# Fitting a minibinder to the strands of an ACT domain protein

A phenylalanine on a β-strand marked the binding site of this ACT domain-containing protein, offering a flat, nonpolar ring to a 93-residue minibinder. Every structure and every effect on binding described here was computed, and none was measured.

Target sequence: MDKVHIISVFAENKPGRLERITKVLAEANINILAFSITSTNGFGIIKFMVDRCKEAFQLLKEKGFTVSLNEAIGIEMKDQPGGLYEVVKILSSKGINIESAAVYVAETRKKAYLIVEVEDTKKAMETLKGENLKFLKPIE

Starting binder: MSEEEKRVALEFVRELYKAFKNDPEFVISPDMMHILIQLFEYVSDKDAEVLIEKLRELAEKGDDFANNAYQRRVLLEVLSELLEEFEEYERKQ

Predicted starting complex, target first:
């Protein structure tokens, strides 16, 4: 129910690629809330969670970037030592594999969100429904 | 290519294939097509040479006929083959 979206940008791993992507977002006044990079020698995937996801996706696509829109789950965690562990421990106990992860610090030293991609977002959220977890609501 | 590089390549191909399947208007840039050619040359046997030449042709044409049915069929075939090859690599580990 309370799923969020991330943008995946498939890119060469060369100087300036991240700058070009972030320049597009900056000129559109789109705030980057979290991001992560998975790369090898030559290529990789840059993942963004932003405050205006549909607009960012369309704009990057229009600019010629290879982009996709993916489902993710945002899970509240304390922004302190052990905070991430307490959330990940619950996911592990339910057999939920994390395919990708990033952290969004919503309130410095108080509240953050673990942003994760999983194989089946709907099933994962149903499995976690009974746990004492708070989910990030879609950002508009 | 190291074991770590192969794992990242498999993830890359899996995500790209999923993006292609889920978005009828998915656009792959010429730079990305060149990356696909490099990955194909790394894992391919002789049967893949026809697909590599088709992909090379698409990369050279640019945006003139982007997202037409022919381009999408070639990309589907390339991504499907890449995915199969990299998943076979993983199984051998």

That ring, target F10, lay in a hydrophobic patch with F43 and I45, bordered by the charged E12 and K47. The binder's first helix crossed the patch, its following loop ran past target K61 and T66, and its second helix reached target E12 and F43.

Each mutant was built on the working design, the best sequence up to that point, and compared with it. Below, substituted positions belong to the binder, and the residues they contact belong to the target.

## The helices across the strands

The first mutant changed E to D at position 5 and V to L at position 8. E5 had grazed target T40 and N41, while V8 rested on S39 and T40. Predicted binding was reduced. D5 settled against T40, and L8 traded S39 for T38. The longer leucine may have fitted this strand less well, although either substitution could have been responsible.

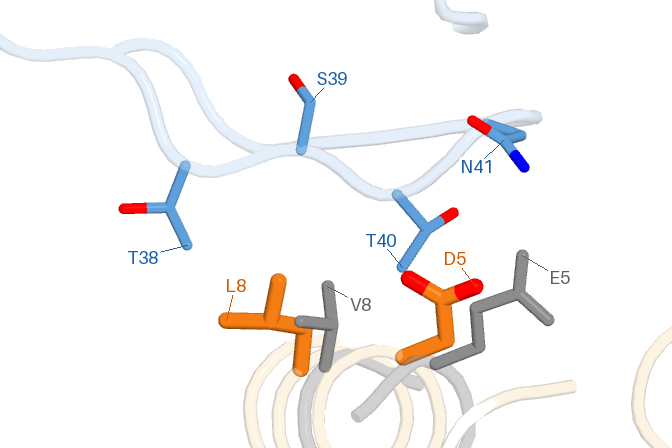
V to L at position 8 and E to D at position 5 near target T38 to N41, with old side chains gray, new ones orange and target residues blue. The close-ups each come from a single predicted structure, whose polar contacts are dashed; the text follows the consensus of the predictions, so the two can differ.

Next came F to M at position 12 and E to F at position 15. Binder F12 had covered target F10, F43, G44 and I45. E15 had touched F10 and I45, formed a salt bridge with K47 and hydrogen-bonded to N70. Predicted affinity was far lower. The binder shifted, leaving M12 on only F10 and F43 and F15 against F10, V67 and S68. The lost ring coverage and salt bridge probably outweighed the new packing.

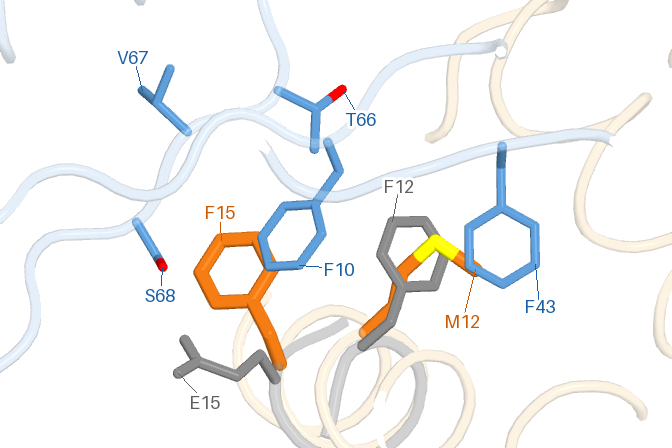
E to F at position 15 and F to M at position 12 near target F10, F43 and V67, with the old binder overlaid on the new pose.

Another mutant paired E to D at position 15, the partner of target K47, with I to N at position 35, which lay against target E12 and F43. It scored below the working design. D15 kept the salt bridge but lost N70, and N35 added a hydrogen bond to E12. A shorter acid or a polar group beside the F43 ring could each have carried a cost.

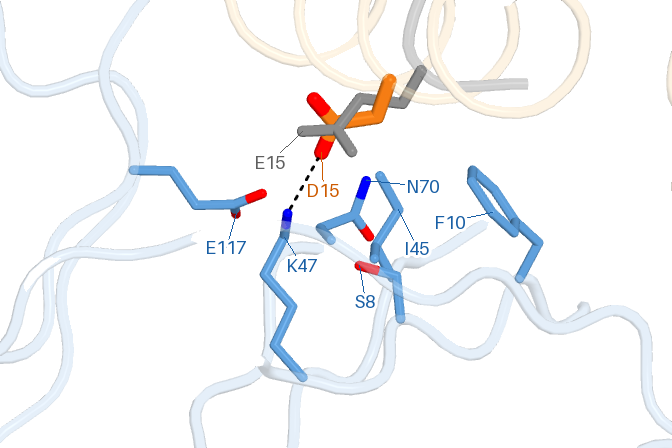
E to D at position 15 among target F10, I45, K47 and N70.

E to L at position 5, near target T40, accompanied L to K at position 39, which leaned on target F43. Predicted binding was greatly reduced. K39 gained a salt bridge to target E12, but L5 made no lasting contact, and binder A9 left F43. The new ion pair may not have repaid the cost of placing a charge against a hydrophobic patch.

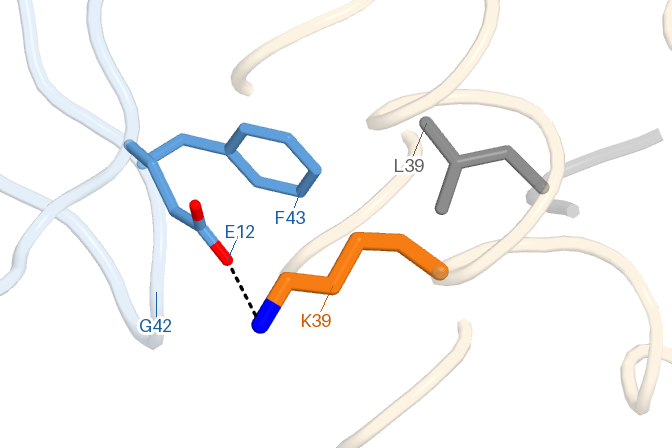
L to K at position 39 near target E12 and F43, with the old binder overlaid on the new pose.

## The loop and its flanking helices

M to V at position 32 was combined with A to E at position 69. M32 had touched target F10, A11 and T66, whereas A69 lay off the interface. Predicted binding was improved, and this mutant became the working design. V32 kept F10 and T66 but released A11, and E69 made no steady contact. The contacts did not explain the gain, though valine, being less flexible than methionine, may have been easier to hold in place.

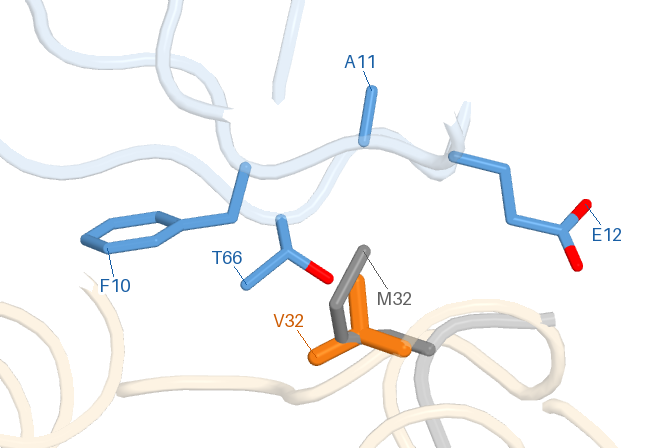
M to V at position 32 beside target F10, A11 and T66.

E to D at position 15, facing target K47, returned with I to K at position 28, which had brushed target T66. The mutant scored far below the working design. D15 again kept K47 and lost N70, while K28 found no partner. Binder S29 also lost its hydrogen bonds to T66, suggesting that the loop had been disturbed.

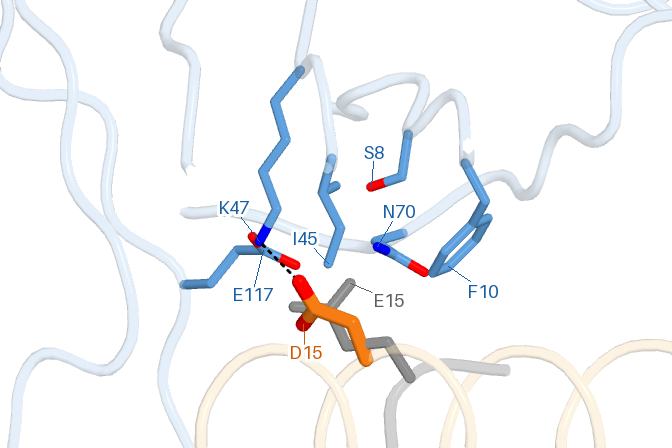
E to D at position 15 near target I45, K47 and N70.

The next substitutions were F to E at position 12, L to F at 16, V to T at 27 and V to E at 32. Binder F12, L16 and V32 had all met target F10, and V27 had skimmed K61 and T66. Predicted affinity was much lower, and the binder could not be placed reliably. Burying acids against the F10 ring was a likely cause, since charged groups give up water at a high price.

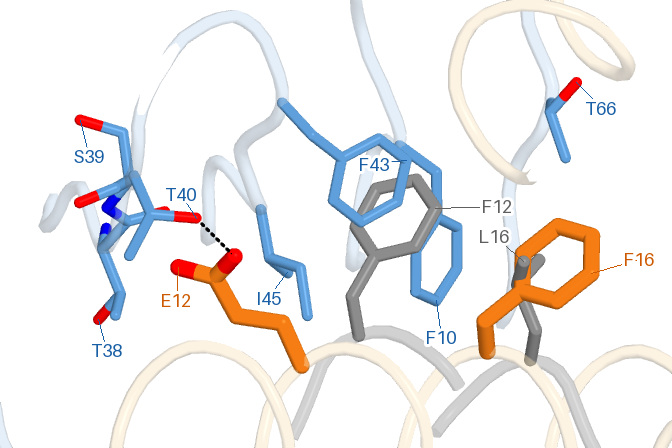
F to E at position 12 and L to F at position 16 near target F10, F43 and I45.

F to Q at position 12, over the hydrophobic patch, came with D to V at 23, F to W at 26 and I to A at 28. D23 had formed a salt bridge with target K61, F26 had rested on T66, and I28 had just reached it. Predicted binding was sharply reduced, leaving the binder's position uncertain. Removing both the central ring and the loop's ion pair may have loosened separate anchors at once.

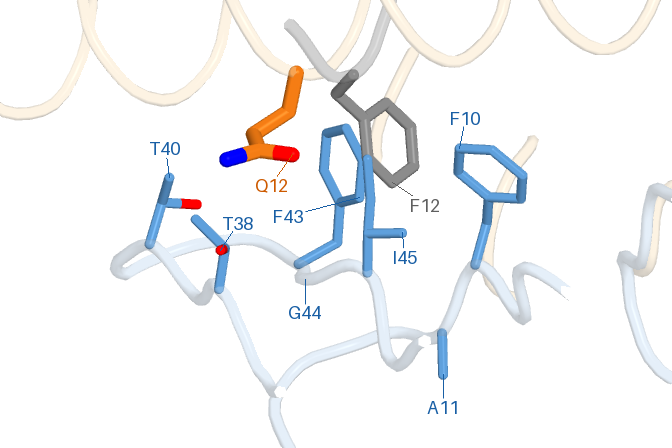
F to Q at position 12 among target F10, F43, G44 and I45.

A further mutant carried E to Q at position 15, E to L at 25, F to K at 26 and D to P at 31. The old residues had engaged target K47, K61, T66 and E12, respectively, with E25 making a backbone hydrogen bond. Predicted affinity was far lower. Q15 offered K47 only a neutral hydrogen bond, L25 hardly reached K61, K26 moved to V67, and P31 stayed against E12. Weaker interactions with both lysines were a plausible reason.

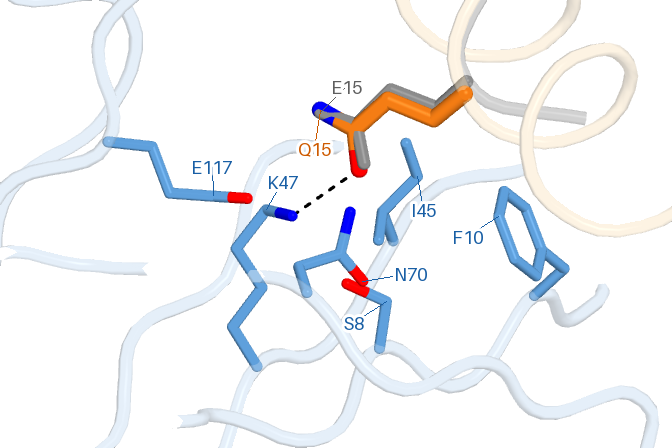
E to Q at position 15 near target F10, I45 and K47.

## Along the first helix

E to W at position 11, F to Y at 12, E to N at 15 and L to Q at 16 were made together. E11 had touched target I45, while the others surrounded F10 and E15 also paired with K47. This mutant scored well below the working design and had no dependable binding orientation. Extra polar groups around F10 probably suited it poorly, though the individual effects could not be separated.

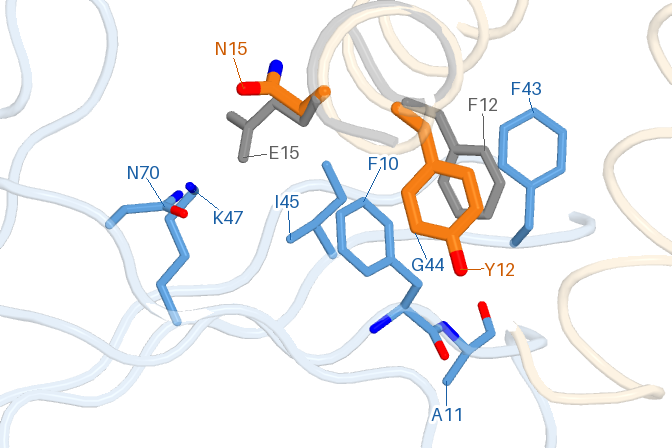
E to N at position 15 and F to Y at position 12 near target F10, I45 and K47, overlaid on the earlier design's pose.

Toward the ends of the helix, the substitutions were E to I at position 5, V to A at 8, A to L at 19 and D to I at 23. E5 and A19 had made glancing contacts with target T40 and S68, V8 had spanned T38 to T40, and D23 had paired with K61. Predicted binding was greatly reduced, with no trustworthy placement. Alanine's shorter reach and the missing acid may have freed both ends.

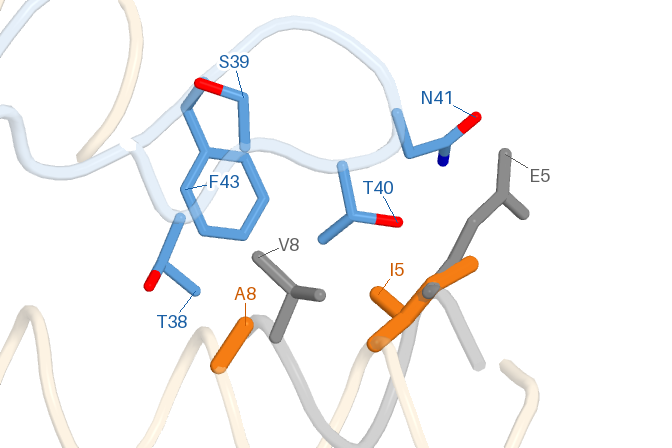
V to A at position 8 and E to I at position 5 near target T38, S39 and T40.

F to A at position 12, on the hydrophobic patch, was paired with E to D at position 25, whose backbone bonded to target K61. Predicted affinity was much lower. D25 preserved that bond, but A12 reached only I45, leaving F10, F43 and G44. The missing ring was the likelier cause, because a methyl group could cover little of that surface.

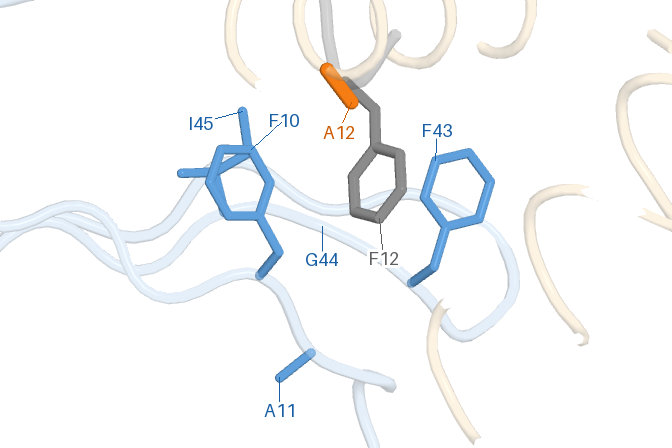
F to A at position 12 facing target F10, F43 and I45.

## The polar rim and outer surface

The following mutant changed E to Q at position 11, S to N at 29, D to E at 31 and I to V at 35. E11 had touched target I45, S29 had hydrogen-bonded to T66, D31 had sat against E12, and I35 had met E12 and F43. Predicted affinity was higher, so these substitutions joined the working design.

N29 kept the T66 bonds and added one to the backbone of target G64. E31 reached A11 and bonded to the backbone of E12, despite the nearby like charge. Q11 and V35 retained I45 and F43, while binder E15 lost its bond to N70. The new bonds to the target's backbone may have helped, but no substitution was tested alone.

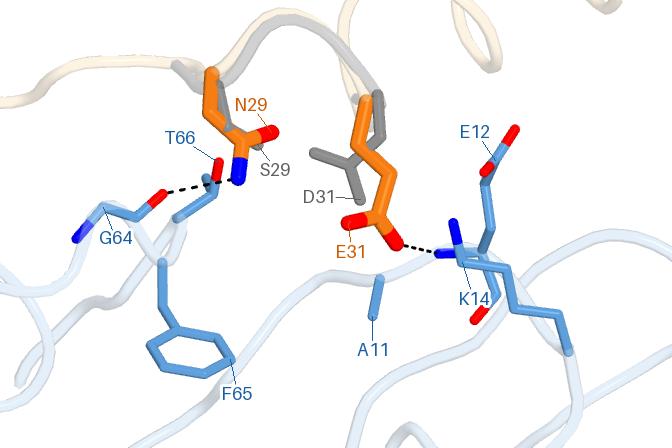
D to E at position 31 and S to N at position 29 near target A11, E12, G64 and T66.

E to D at position 25, bonded to target K61, was tried with V to Y at position 50, away from the interface. Predicted binding was essentially unchanged, and neither was kept. D25 maintained the backbone bond, which presumably depended little on side-chain length, and Y50 stayed clear of the target. This tolerance further implicated alanine at position 12 in the earlier pairing.

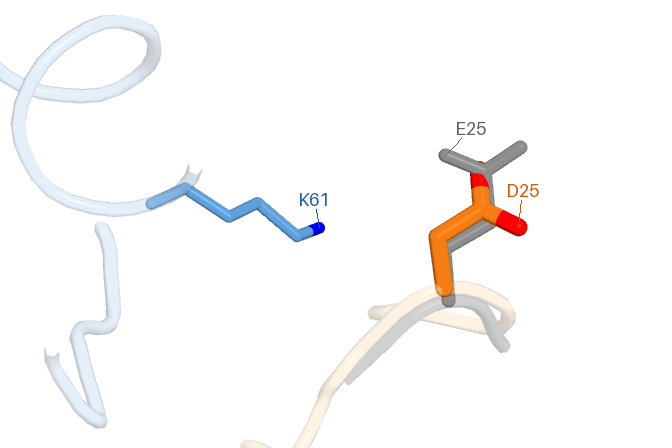
E to D at position 25 beside target K61.

Q to R at position 38 and E to Q at position 49 altered residues with no steady target contact. The mutant scored about level with the working design, which was retained. Neither new side chain engaged the target, so the changes in charge probably lay too far away to matter.

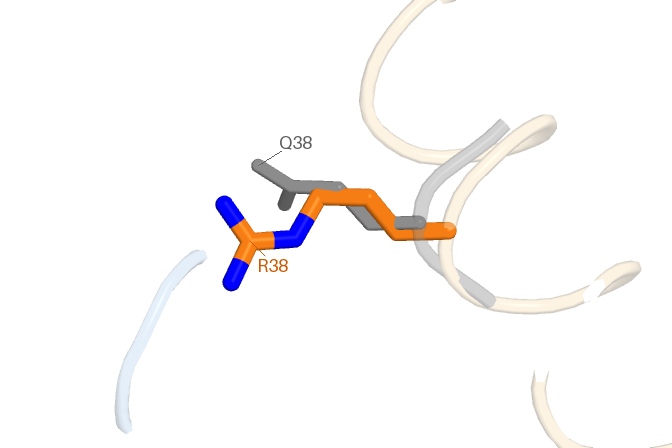
Q to R at position 38, with no target residue close enough to be drawn.

## Around the target's aromatic rings

F to Y at position 12, on the hydrophobic patch, was combined with I to L at 28, E to Y at 31 and V to F at 35. I28 had grazed target T66, E31 had bonded to the E12 backbone, and V35 had touched F43. Predicted binding was strongly reduced. Y12, L28 and F35 kept their predecessors' partners, but Y31 lost the backbone bond, and binder Q11 and L39 lost I45 and F43. The added bulk may have pushed these neighbors away.

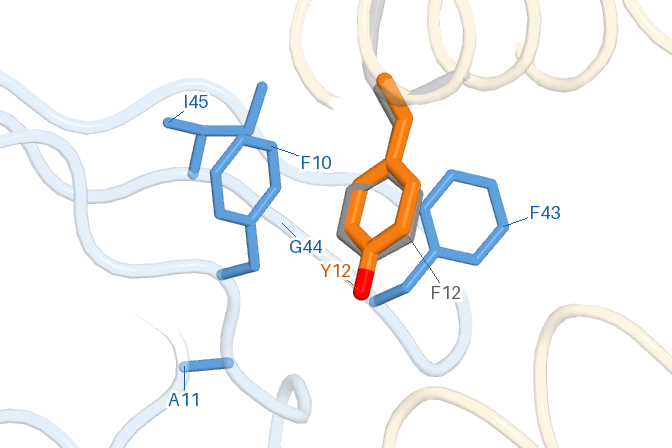
F to Y at position 12 among target F10, F43, G44 and I45.

E to M at position 15, opposite target K47, came with V to L at position 35, on target F43. Predicted affinity was lower. M15 touched F10, I45 and K47 but could form no salt bridge, L35 extended to E12, and binder Q11 left I45. Nonpolar contact with the lysine was probably a poor exchange for charge pairing.

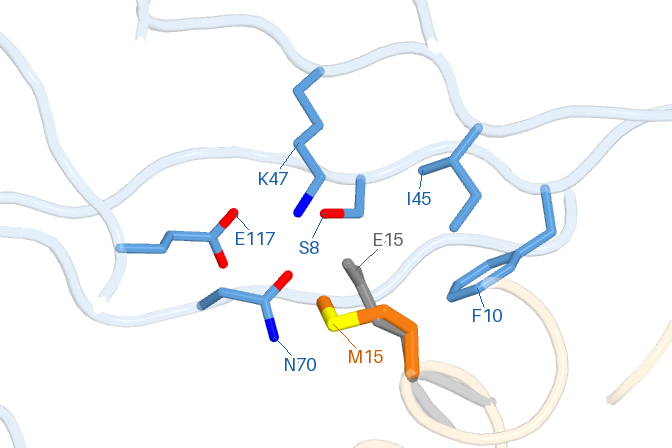
E to M at position 15 near target F10, I45 and K47.

E to T at position 5, L to I at 16, F to Y at 26 and L to Y at 39 replaced residues beside target T40, F10, T66 and F43, respectively. The mutant scored far below the working design. I16 stayed on F10, and T5 and Y26 gained hydrogen bonds to T40 and the V67 backbone. However, Y39 scarcely met F43, and binder V8, F12 and E15 lost S39, G44 and I45. The new bonds apparently could not offset looser packing.

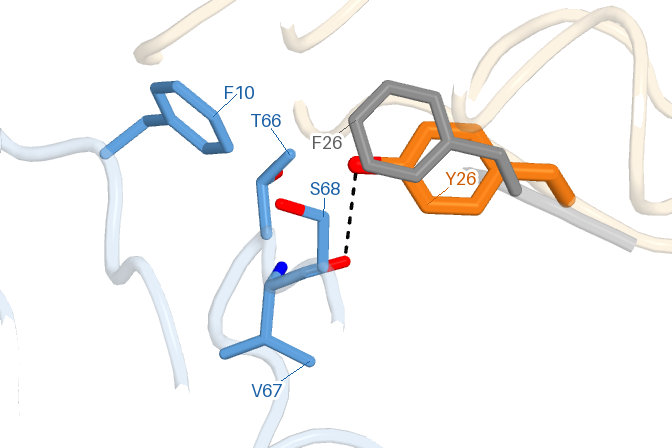
F to Y at position 26 near target T66, V67 and S68.

F to H at position 12 and L to I at 16, both over target F10, were joined by F to T at 26 and I to V at 28, both near T66. Predicted binding was greatly reduced, and the binder's placement became unreliable. Histidine's smaller, more polar ring and the shorter loop side chains probably covered too little nonpolar surface.

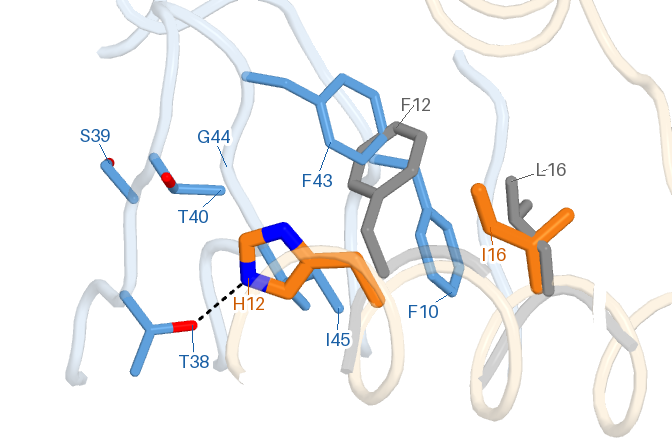
F to H at position 12 and L to I at position 16 near target F10, F43 and I45.

## What the target wanted from a binder

The best design overall carried Q11, N29, E31, V32, V35 and E69. Its predicted affinity was far higher than that of the starting binder, and its interface was modelled with confidence.

Final binder: MSEEEKRVALQFVRELYKAFKNDPEFVINPEVMHVLIQLFEYVSDKDAEVLIEKLRELAEKGDDFANNEYQRRVLLEVLSELLEEFEEYERKQ

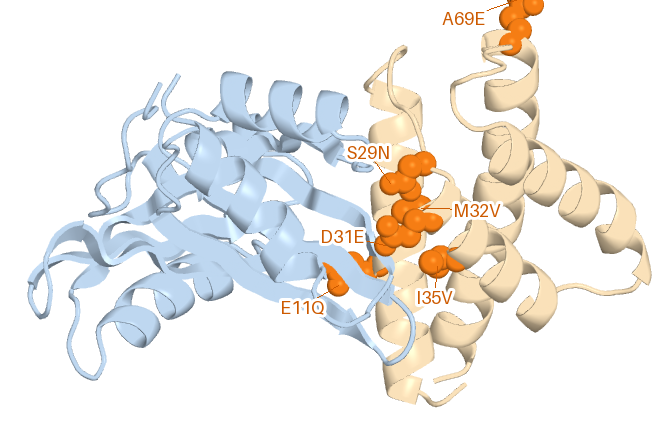
The whole final complex, with the target pale blue, the binder pale orange and side chains that differ from the start as orange spheres.

The predictions favored a hydrophobic center built on binder F12, spanning target F10, F43, G44 and I45. Every mutant that replaced it scored far below the working design, even with tyrosine, though each also carried other substitutions. Modest aliphatic side chains completed the center: binder L16 and V32 on target F10, A9, V35 and L39 on F43, and V8 along T38 to T40.

At the rim, they favored glutamate at binder position 15 for target K47, with neither a shorter acid nor a neutral residue appearing in an improved mutant. Binder D23 paired with target K61 and F26 rested on T66, while N29 and E31 bonded to the target's backbone. Position 25 accepted either acid, and the noncontacting positions 38, 49 and 50 tolerated the substitutions tried.

Because substitutions came in groups, these preferences remained inferences. The predictions argued against placing charged or polar groups on the hydrophobic patch, crowding it with larger side chains, removing the acids facing the target's lysines, or buying new hydrogen bonds at the expense of central packing.